# Nanobody Swaps at the Interface with an IS30 Family Transposase

The target was an IS30 family transposase.

Target sequence: MTERPAEVATRTVPGHWEGDLIKGARNGSAVGTLVERTTRLVILARMEGTDATSARQGFTKKLRHVPALLRQTLTYDRGKEMAEHERLAERLAIRIFFADPSSPWQRGTNENTNGLLRQYLPKGTDLSGYTQRELNAIAHRLNTRPRKGLDFATPLEVYAQLRHHSPVALGT

Starting nanobody, numbered sequentially along the chain: QVQLVESGGGLVQPGRSLRLSCAASGYTFRFFLMAWYRQAPGKQRELVASILSSGSTYYADSVKGRFTISRDNGKNTVYLQMNSLKPEDTAVYYCNVLAGRYWGQGTQVTVSS

The predicted pose of the binder on its target:
Amino acid sequence: MTERPAEVATRTVPGHWEGDLIKGARNGSAVGTLVERTTRLVILARMEGTDATSARQGFTKKLRHVPALLRQTLTYDRGKEMAEHERLAERLAIRIFFADPSSPWQRGTNENTNGLLRQYLPKGTDLSGYTQRELNAIAHRLNTRPRKGLDFATPLEVYAQLRHHSPVALGT
Amino acid sequence: QVQLVESGGGLVQPGRSLRLSCAASGYTFRFFLMAWYRQAPGKQRELVASILSSGSTYYADSVKGRFTISRDNGKNTVYLQMNSLKPEDTAVYYCNVLAGRYWGQGTQVTVSS
């Protein structure tokens, strides 16, 4: 396992993401989730399927629009859907790390992004019916919610300031 | 509670320099972007410069090459070195963090002969 930069653990340097798949009914469908560790910004990626190619393509399509300065690392739980992670890392110039199951990773506000997402993406649902526009709307609701860990700023407010600071993203 | 205290403003002649400081205190361990804005009389507030905790910087075109933003992470302080000042730089300069949620009181910079 490649060692992750120490700055990722502090949650004080932007550009470090956590990724996962939320699975639908009988694991037959999925939505990709990406959360920026500093701002708590959520990106939801529509997946064509649950296989490794679908995950790579879905994450690539969303992450390519993130400015390079804000797209440094991706930490992911182990899963077969990340079998193409080297191609993903190459395409995006992003370093991918797989989480140590025993590492703590949430602090402060005790917010649970996956728990919040289940209000909109209930277990047992066929997730293949969601369009990318609908997923963006769900993400927007979370990104406009004040967070105690951000001194009650919203993820969108904090992220928007960072995007203004950073050069234009790859997918103009 | 986050507090921002700007200092270093004043009256100077064109072509001279000033250095602004902004000290941040309170719950501030998430100050990864600090910025300077300015507002001239009758105009909207505009972004002048910003700096990430990593040291990466941004400058508005109107000040590029003349102004330099820097920070001391140990003191939670951001600086704006303003060289070759012009009358057009006359404004109240504000320090800002957290996407505009926290502002300082402002410091007046007047460039006049």

All structures and outcomes here reflect a computational model's view of the interface, and none was measured in a laboratory.

## The CDR1 and CDR3 loops

Round 1 combined Tyr27Lys in CDR1 with Ala99Asn in CDR3, giving a predicted loss. Tyr27 had only grazed target Gly149, whereas Ala99 had rested against target Glu157 and Val158, its backbone hydrogen-bonded to Gln161. The variant could not be placed reliably. Asparagine may have crowded that spot, but the swaps were not tested separately.

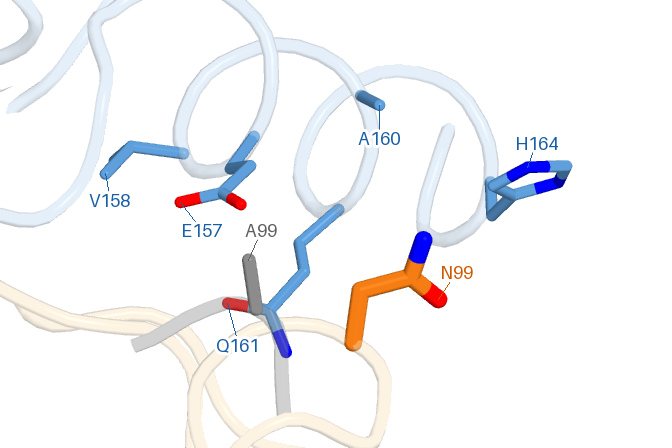
Ala99Asn is shown with the old side chain gray, the new one orange and target residues blue, including Glu157, Val158 and Gln161. These views use one predicted model apiece and draw its polar contacts as dashes; the text counts only contacts that most of the models share.

In round 2, Ala35Gly in CDR1 and Arg101Leu in CDR3 were predicted to weaken binding. Ala35 had hardly reached target Gln161. Arg101 had formed a salt bridge with target Glu157, bonded to the Phe152 backbone and lain against Ala153. Leucine's side chain cannot make those polar contacts, which may explain why no dependable pose emerged.

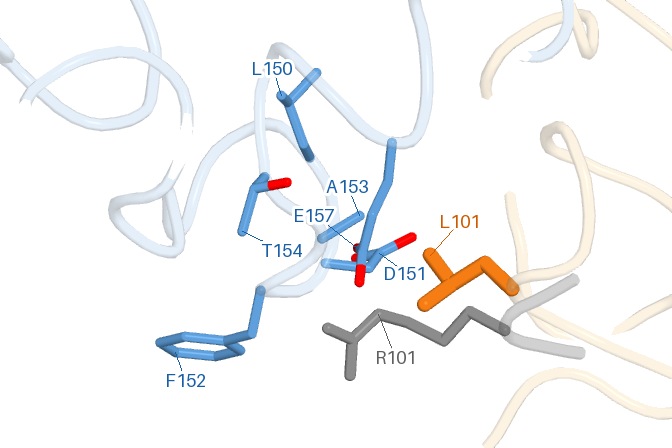
Arg101Leu is overlaid on the earlier pose, near target Phe152, Ala153 and Glu157.

Round 3 tested Arg101Lys alone, which was expected to hurt. Although the positive charge remained, the binding pose became uncertain. Lysine presumably could not reproduce the reach of arginine's broad guanidinium group between target Glu157 and Phe152. The starting nanobody remained the working design.

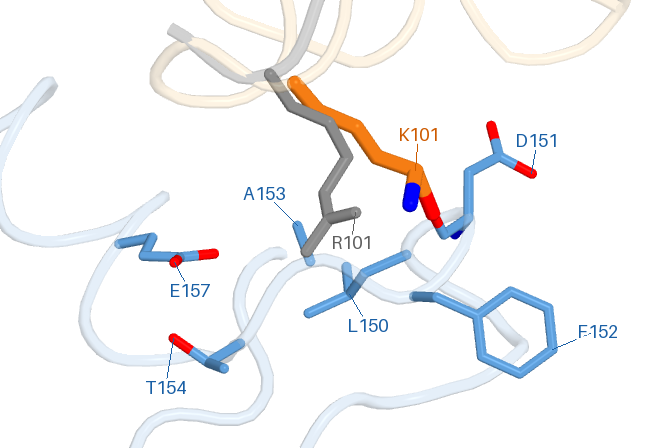
Arg101Lys is shown beside target Phe152, Ala153 and Glu157.

Round 4 paired Arg101Lys with Arg30Leu in CDR1, a predicted gain that became the working design. Arg30 had lacked a steady partner, but Leu30 settled against target Leu150 and Asp151. Lys101 traded arginine's contacts for a hydrogen bond to the target Asp151 backbone, and binder Leu98 gained contact with target Val158. Since Lys101 alone had been unfavorable, Leu30 appeared to make the difference, probably by providing a nonpolar anchor on this target loop.

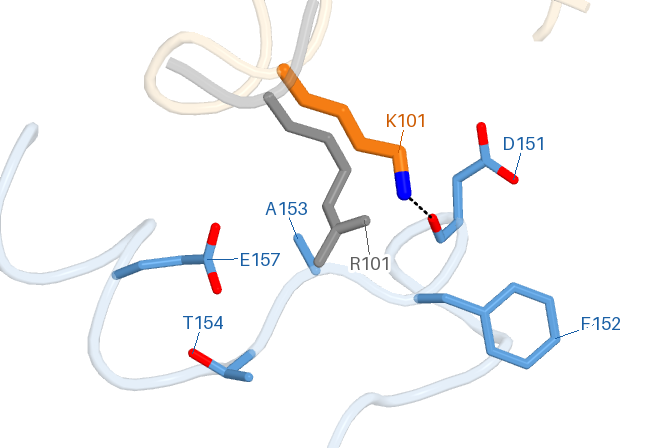
Arg101Lys is shown with target Asp151, Phe152 and Glu157.

## CDR2 and its neighboring loops

Round 5 introduced Ser50Thr and Ser56Asp in CDR2, producing a large predicted loss. Ser50 and the backbone of Ser56 had hydrogen-bonded to target His165, and Ser56 had also touched target Leu69. No convincing complex was modelled. An extra methyl group near the histidine, or a charge beside the leucine, could have been responsible.

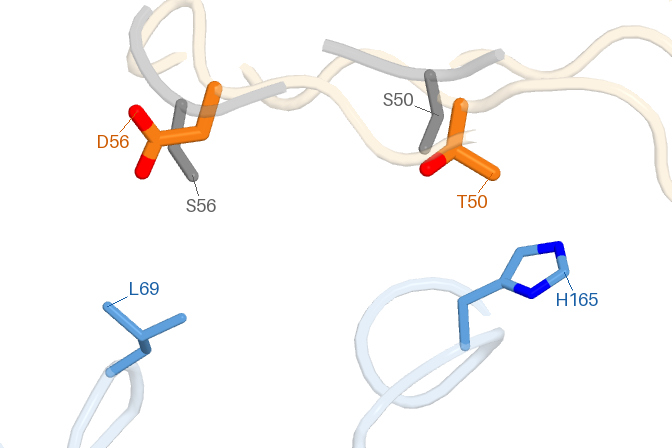
Ser50Thr and Ser56Asp are shown near target Leu69 and His165.

With Tyr58Lys in CDR2 and Gly100Lys in CDR3, the modelled interaction got stronger in round 6, and both were kept. Lys58 retained tyrosine's contact with target His165 and added a hydrogen bond to the His164 backbone, a role suited to a long chain ending in an amine. Position 100 had no stable partner before or after. Binder Lys101 gained a salt bridge with target Asp151, while Leu30 lost contact with target Asp151 and Ala99 with target Val158. Neither swap could be credited alone.

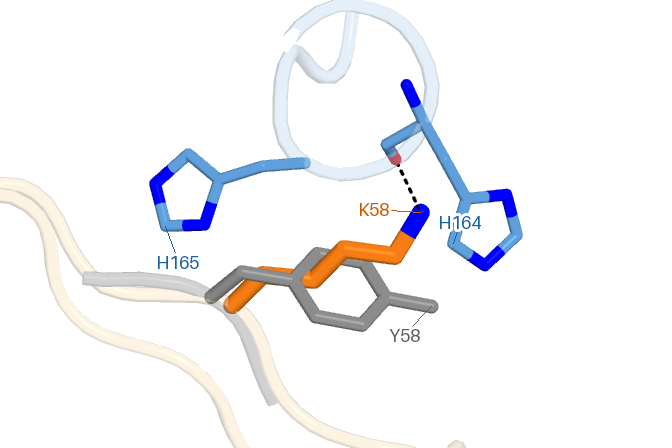
Tyr58Lys is shown beside target His164 and His165.

Leu33Asn in CDR1 and Ser54Thr in CDR2, tried in round 7, were predicted to weaken binding sharply. Leu33 had nestled against Gln161, Leu162 and His165 on the target helix, while Ser54 had only brushed target Val13. The variant lacked a reliable pose, plausibly because a polar amide filled leucine's place poorly.

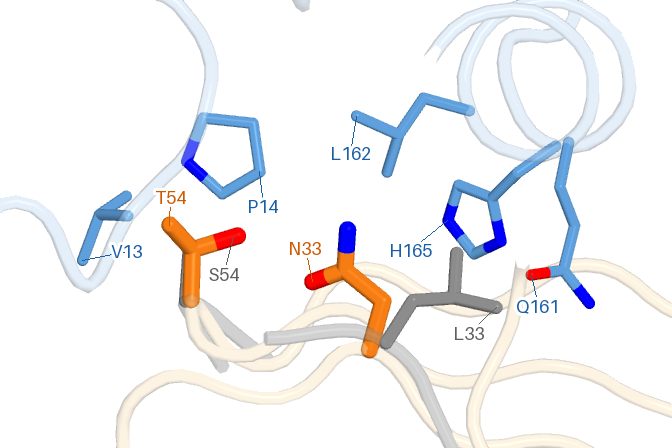
Leu33Asn and Ser54Thr are overlaid on the earlier pose, near target Val13, Gln161, Leu162 and His165.

Round 8 made the CDR2 swaps Ser53Ile and Ser54Ala, which were expected to help and were carried forward. Position 53 exchanged a hydrogen bond to the target Thr12 backbone for packing against Val13, which position 54 still only skimmed. Binder Lys58 gained packing with target His164 and Lys101 with target Asp151, while Ser56 lost its contact with target Leu69. The pair's result suggested that nonpolar contact suited this loop better than the serine's bond.

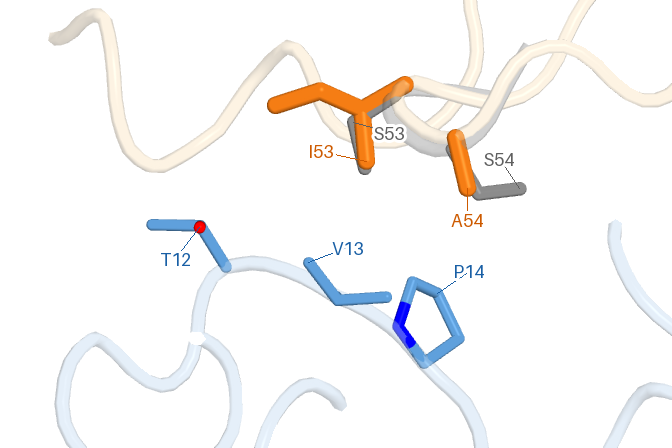
Ser53Ile and Ser54Ala are shown with target Thr12, Val13 and Pro14.

## Aromatic and aliphatic positions around CDR1 and CDR2

In round 9, Phe29Tyr in CDR1 was predicted to strengthen binding and joined the working design. Either ring made only marginal contact with target Thr12 and Gly149. Binder Ser56 regained target Leu69, and Lys101 lost its packing against target Asp151. These shifts did not clearly explain the gain.

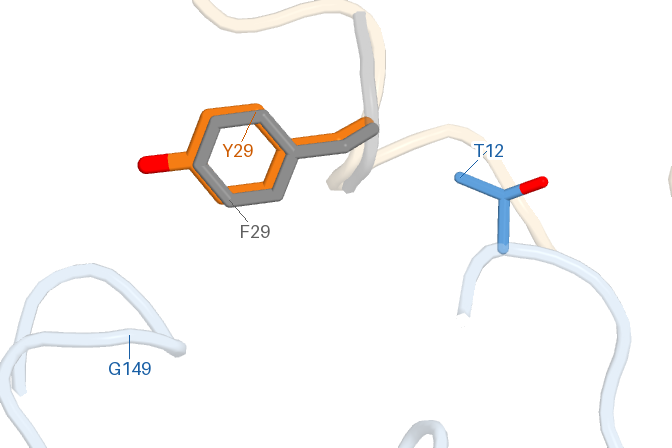
Phe29Tyr is shown near target Thr12 and Gly149.

Round 10 combined Leu52Ile and Ser56Ala in CDR2, and the modelled interaction got much weaker. Both positions still met target Leu69, but Ile52 lost the packing against target His165 and Ala56 lost the hydrogen bonds to it. The bond from binder framework residue Tyr37 to target Gln161 also disappeared. Moving a branch point and removing a hydroxyl seemed, together, to loosen the hold on the histidine.

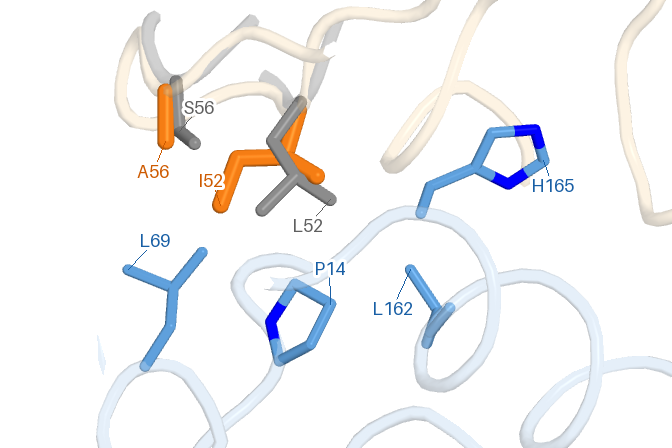
Leu52Ile and Ser56Ala are shown with target Leu69 and His165.

The CDR1 swaps Phe32Tyr and Ala35Tyr gave a predicted loss in round 11. Phe32 had occupied a largely nonpolar patch formed by target Pro14, Thr38, Val158 and Leu162. The nanobody now adopted a different pose, with Tyr32 against target Ala153, Glu157, Val158 and Gln161, its backbone bonded to Gln161. Position 35, previously just within reach of target Gln161, lay against target Thr12 and bonded to its backbone. These new contacts apparently did not compensate for the original fit.

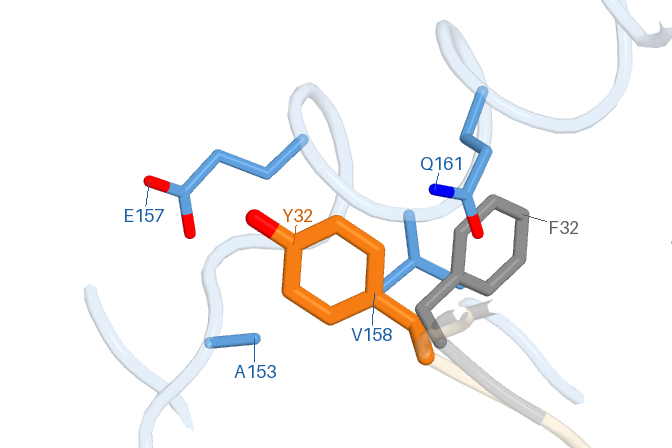
Phe32Tyr is shown near target Ala153, Glu157, Val158 and Gln161, with the old binder overlaid on the new pose.

Round 12 tested Leu33Gly in CDR1, which was expected to hurt badly. Glycine removed the side chain that had covered target Gln161, Leu162 and His165, and no trustworthy pose remained. Consistent with round 7, the position appeared to need nonpolar bulk, although added backbone flexibility may also have mattered here.

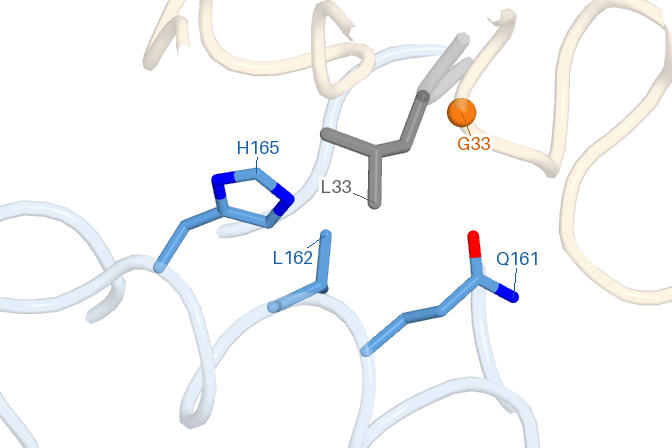
Leu33Gly is shown beside target Gln161, Leu162 and His165.

## Around target Asp151 and His165

Round 13 brought together Leu30Phe in CDR1 and Tyr102Asp in CDR3, for a large predicted loss. Leu30 had leaned on target Leu150, and Tyr102 had hydrogen-bonded to target Asp151. The variant's placement was uncertain. The new aspartate may have repelled Asp151, or the phenyl ring may have been too bulky.

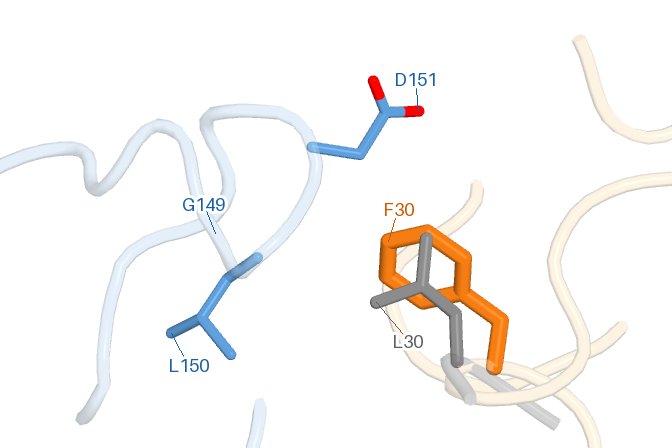
Leu30Phe is shown with target Gly149, Leu150 and Asp151.

In round 14, Leu52Tyr in CDR2 was predicted to weaken binding greatly. Tyrosine kept leucine's contacts with target Leu69 and His165, added Val13, Pro14 and Leu162, and bonded to the Pro14 backbone. Binder Ser56 lost its contact with target Leu69. The contacts did not account for so large a loss, though the bigger ring may have strained the fit.

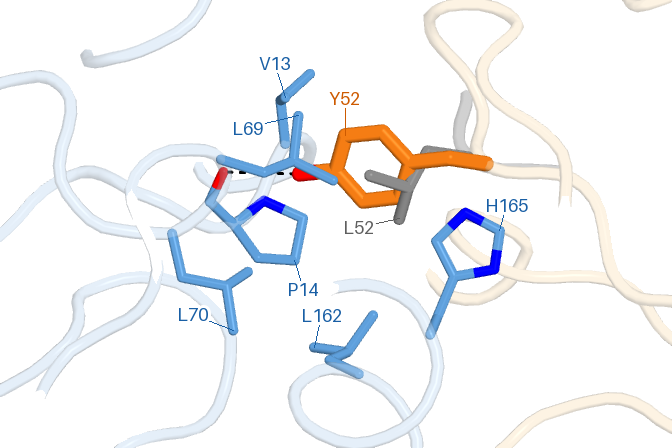
Leu52Tyr is shown among target Val13, Pro14, Leu69, Leu162 and His165.

With Leu30Ile in CDR1 and Thr57Leu in CDR2, the modelled interaction got weaker in round 15. Ile30 no longer held steady contact with target Leu150, and position 57 stayed at the fringe of target His165. Binder Ala99 gained packing against target Gln161, but Lys101 lost its salt bridge to target Asp151. Isoleucine branches closer to the backbone than leucine and may have reached this loop less well, though its effect was not isolated.

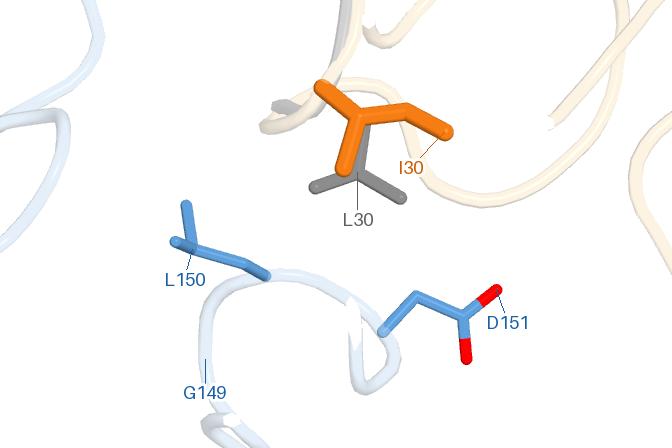
Leu30Ile is shown near target Gly149, Leu150 and Asp151.

Round 16 paired Tyr27Phe in CDR1 with Tyr102Asp in CDR3 and was expected to hurt severely. In the working design, Tyr27 lay against target Asp151 and Tyr102 hydrogen-bonded to it. The variant could not be positioned with confidence. Tyr102Asp had also featured in the large loss of round 13, making charge repulsion a plausible shared cause, but it was never tested alone.

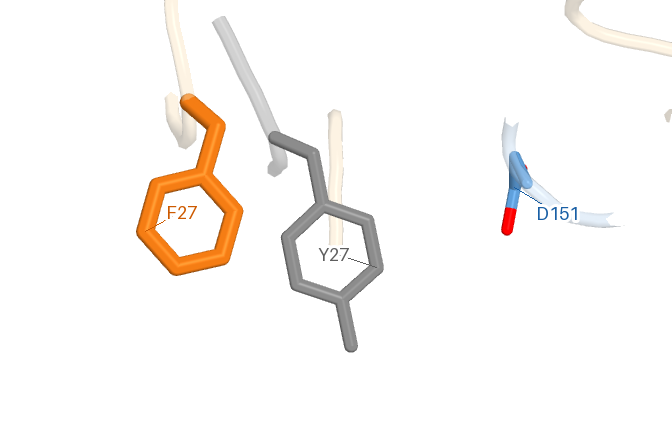
Tyr27Phe is shown beside target Asp151.

## The whole interface

The best design was the one from round 9, carrying Phe29Tyr, Arg30Leu, Ser53Ile, Ser54Ala, Tyr58Lys, Gly100Lys and Arg101Lys. It represented a large predicted gain over the start, and its interface was modelled with confidence.

Final sequence: QVQLVESGGGLVQPGRSLRLSCAASGYTYLFFLMAWYRQAPGKQRELVASILIAGSTKYADSVKGRFTISRDNGKNTVYLQMNSLKPEDTAVYYCNVLAKKYWGQGTQVTVSS

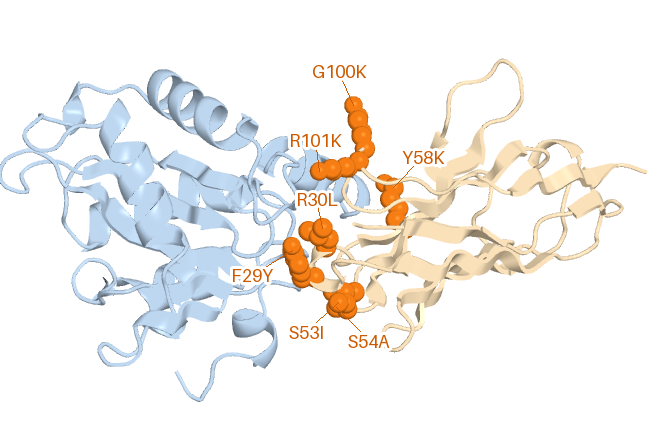
The final complex is shown with the target pale blue, the binder pale orange and the side chains that differ from the start as orange spheres.

The predictions favored a nonpolar core, with binder Phe32 on the patch around target Val158 and Leu162, and Leu33 against the same helix. Around it, binder Tyr37, Asn96 and the backbone of the small Ala99 bonded to target Gln161. Target His165 was best served by serines at binder positions 50 and 56 and leucine at 52, with Lys58 reaching the neighboring His164 backbone.

On the target's loops, the predictions favored aliphatic partners, namely binder Leu30 for Leu150 and Ile53 for Val13. Target Asp151 was met by the positive charge of Lys101, the hydrogen bond from Tyr102 and packing from Tyr27, although lysine at 101 was favored only alongside Leu30. Tyrosine was preferred at 29 for unclear reasons.

The clearest things to avoid were removing the side chain at binder position 33 and placing tyrosine at 52. Paired swaps also argued against acidic residues at 56 or 102 and against reshaping Leu30. Neither a chemically conservative swap nor extra contacts guaranteed a predicted gain.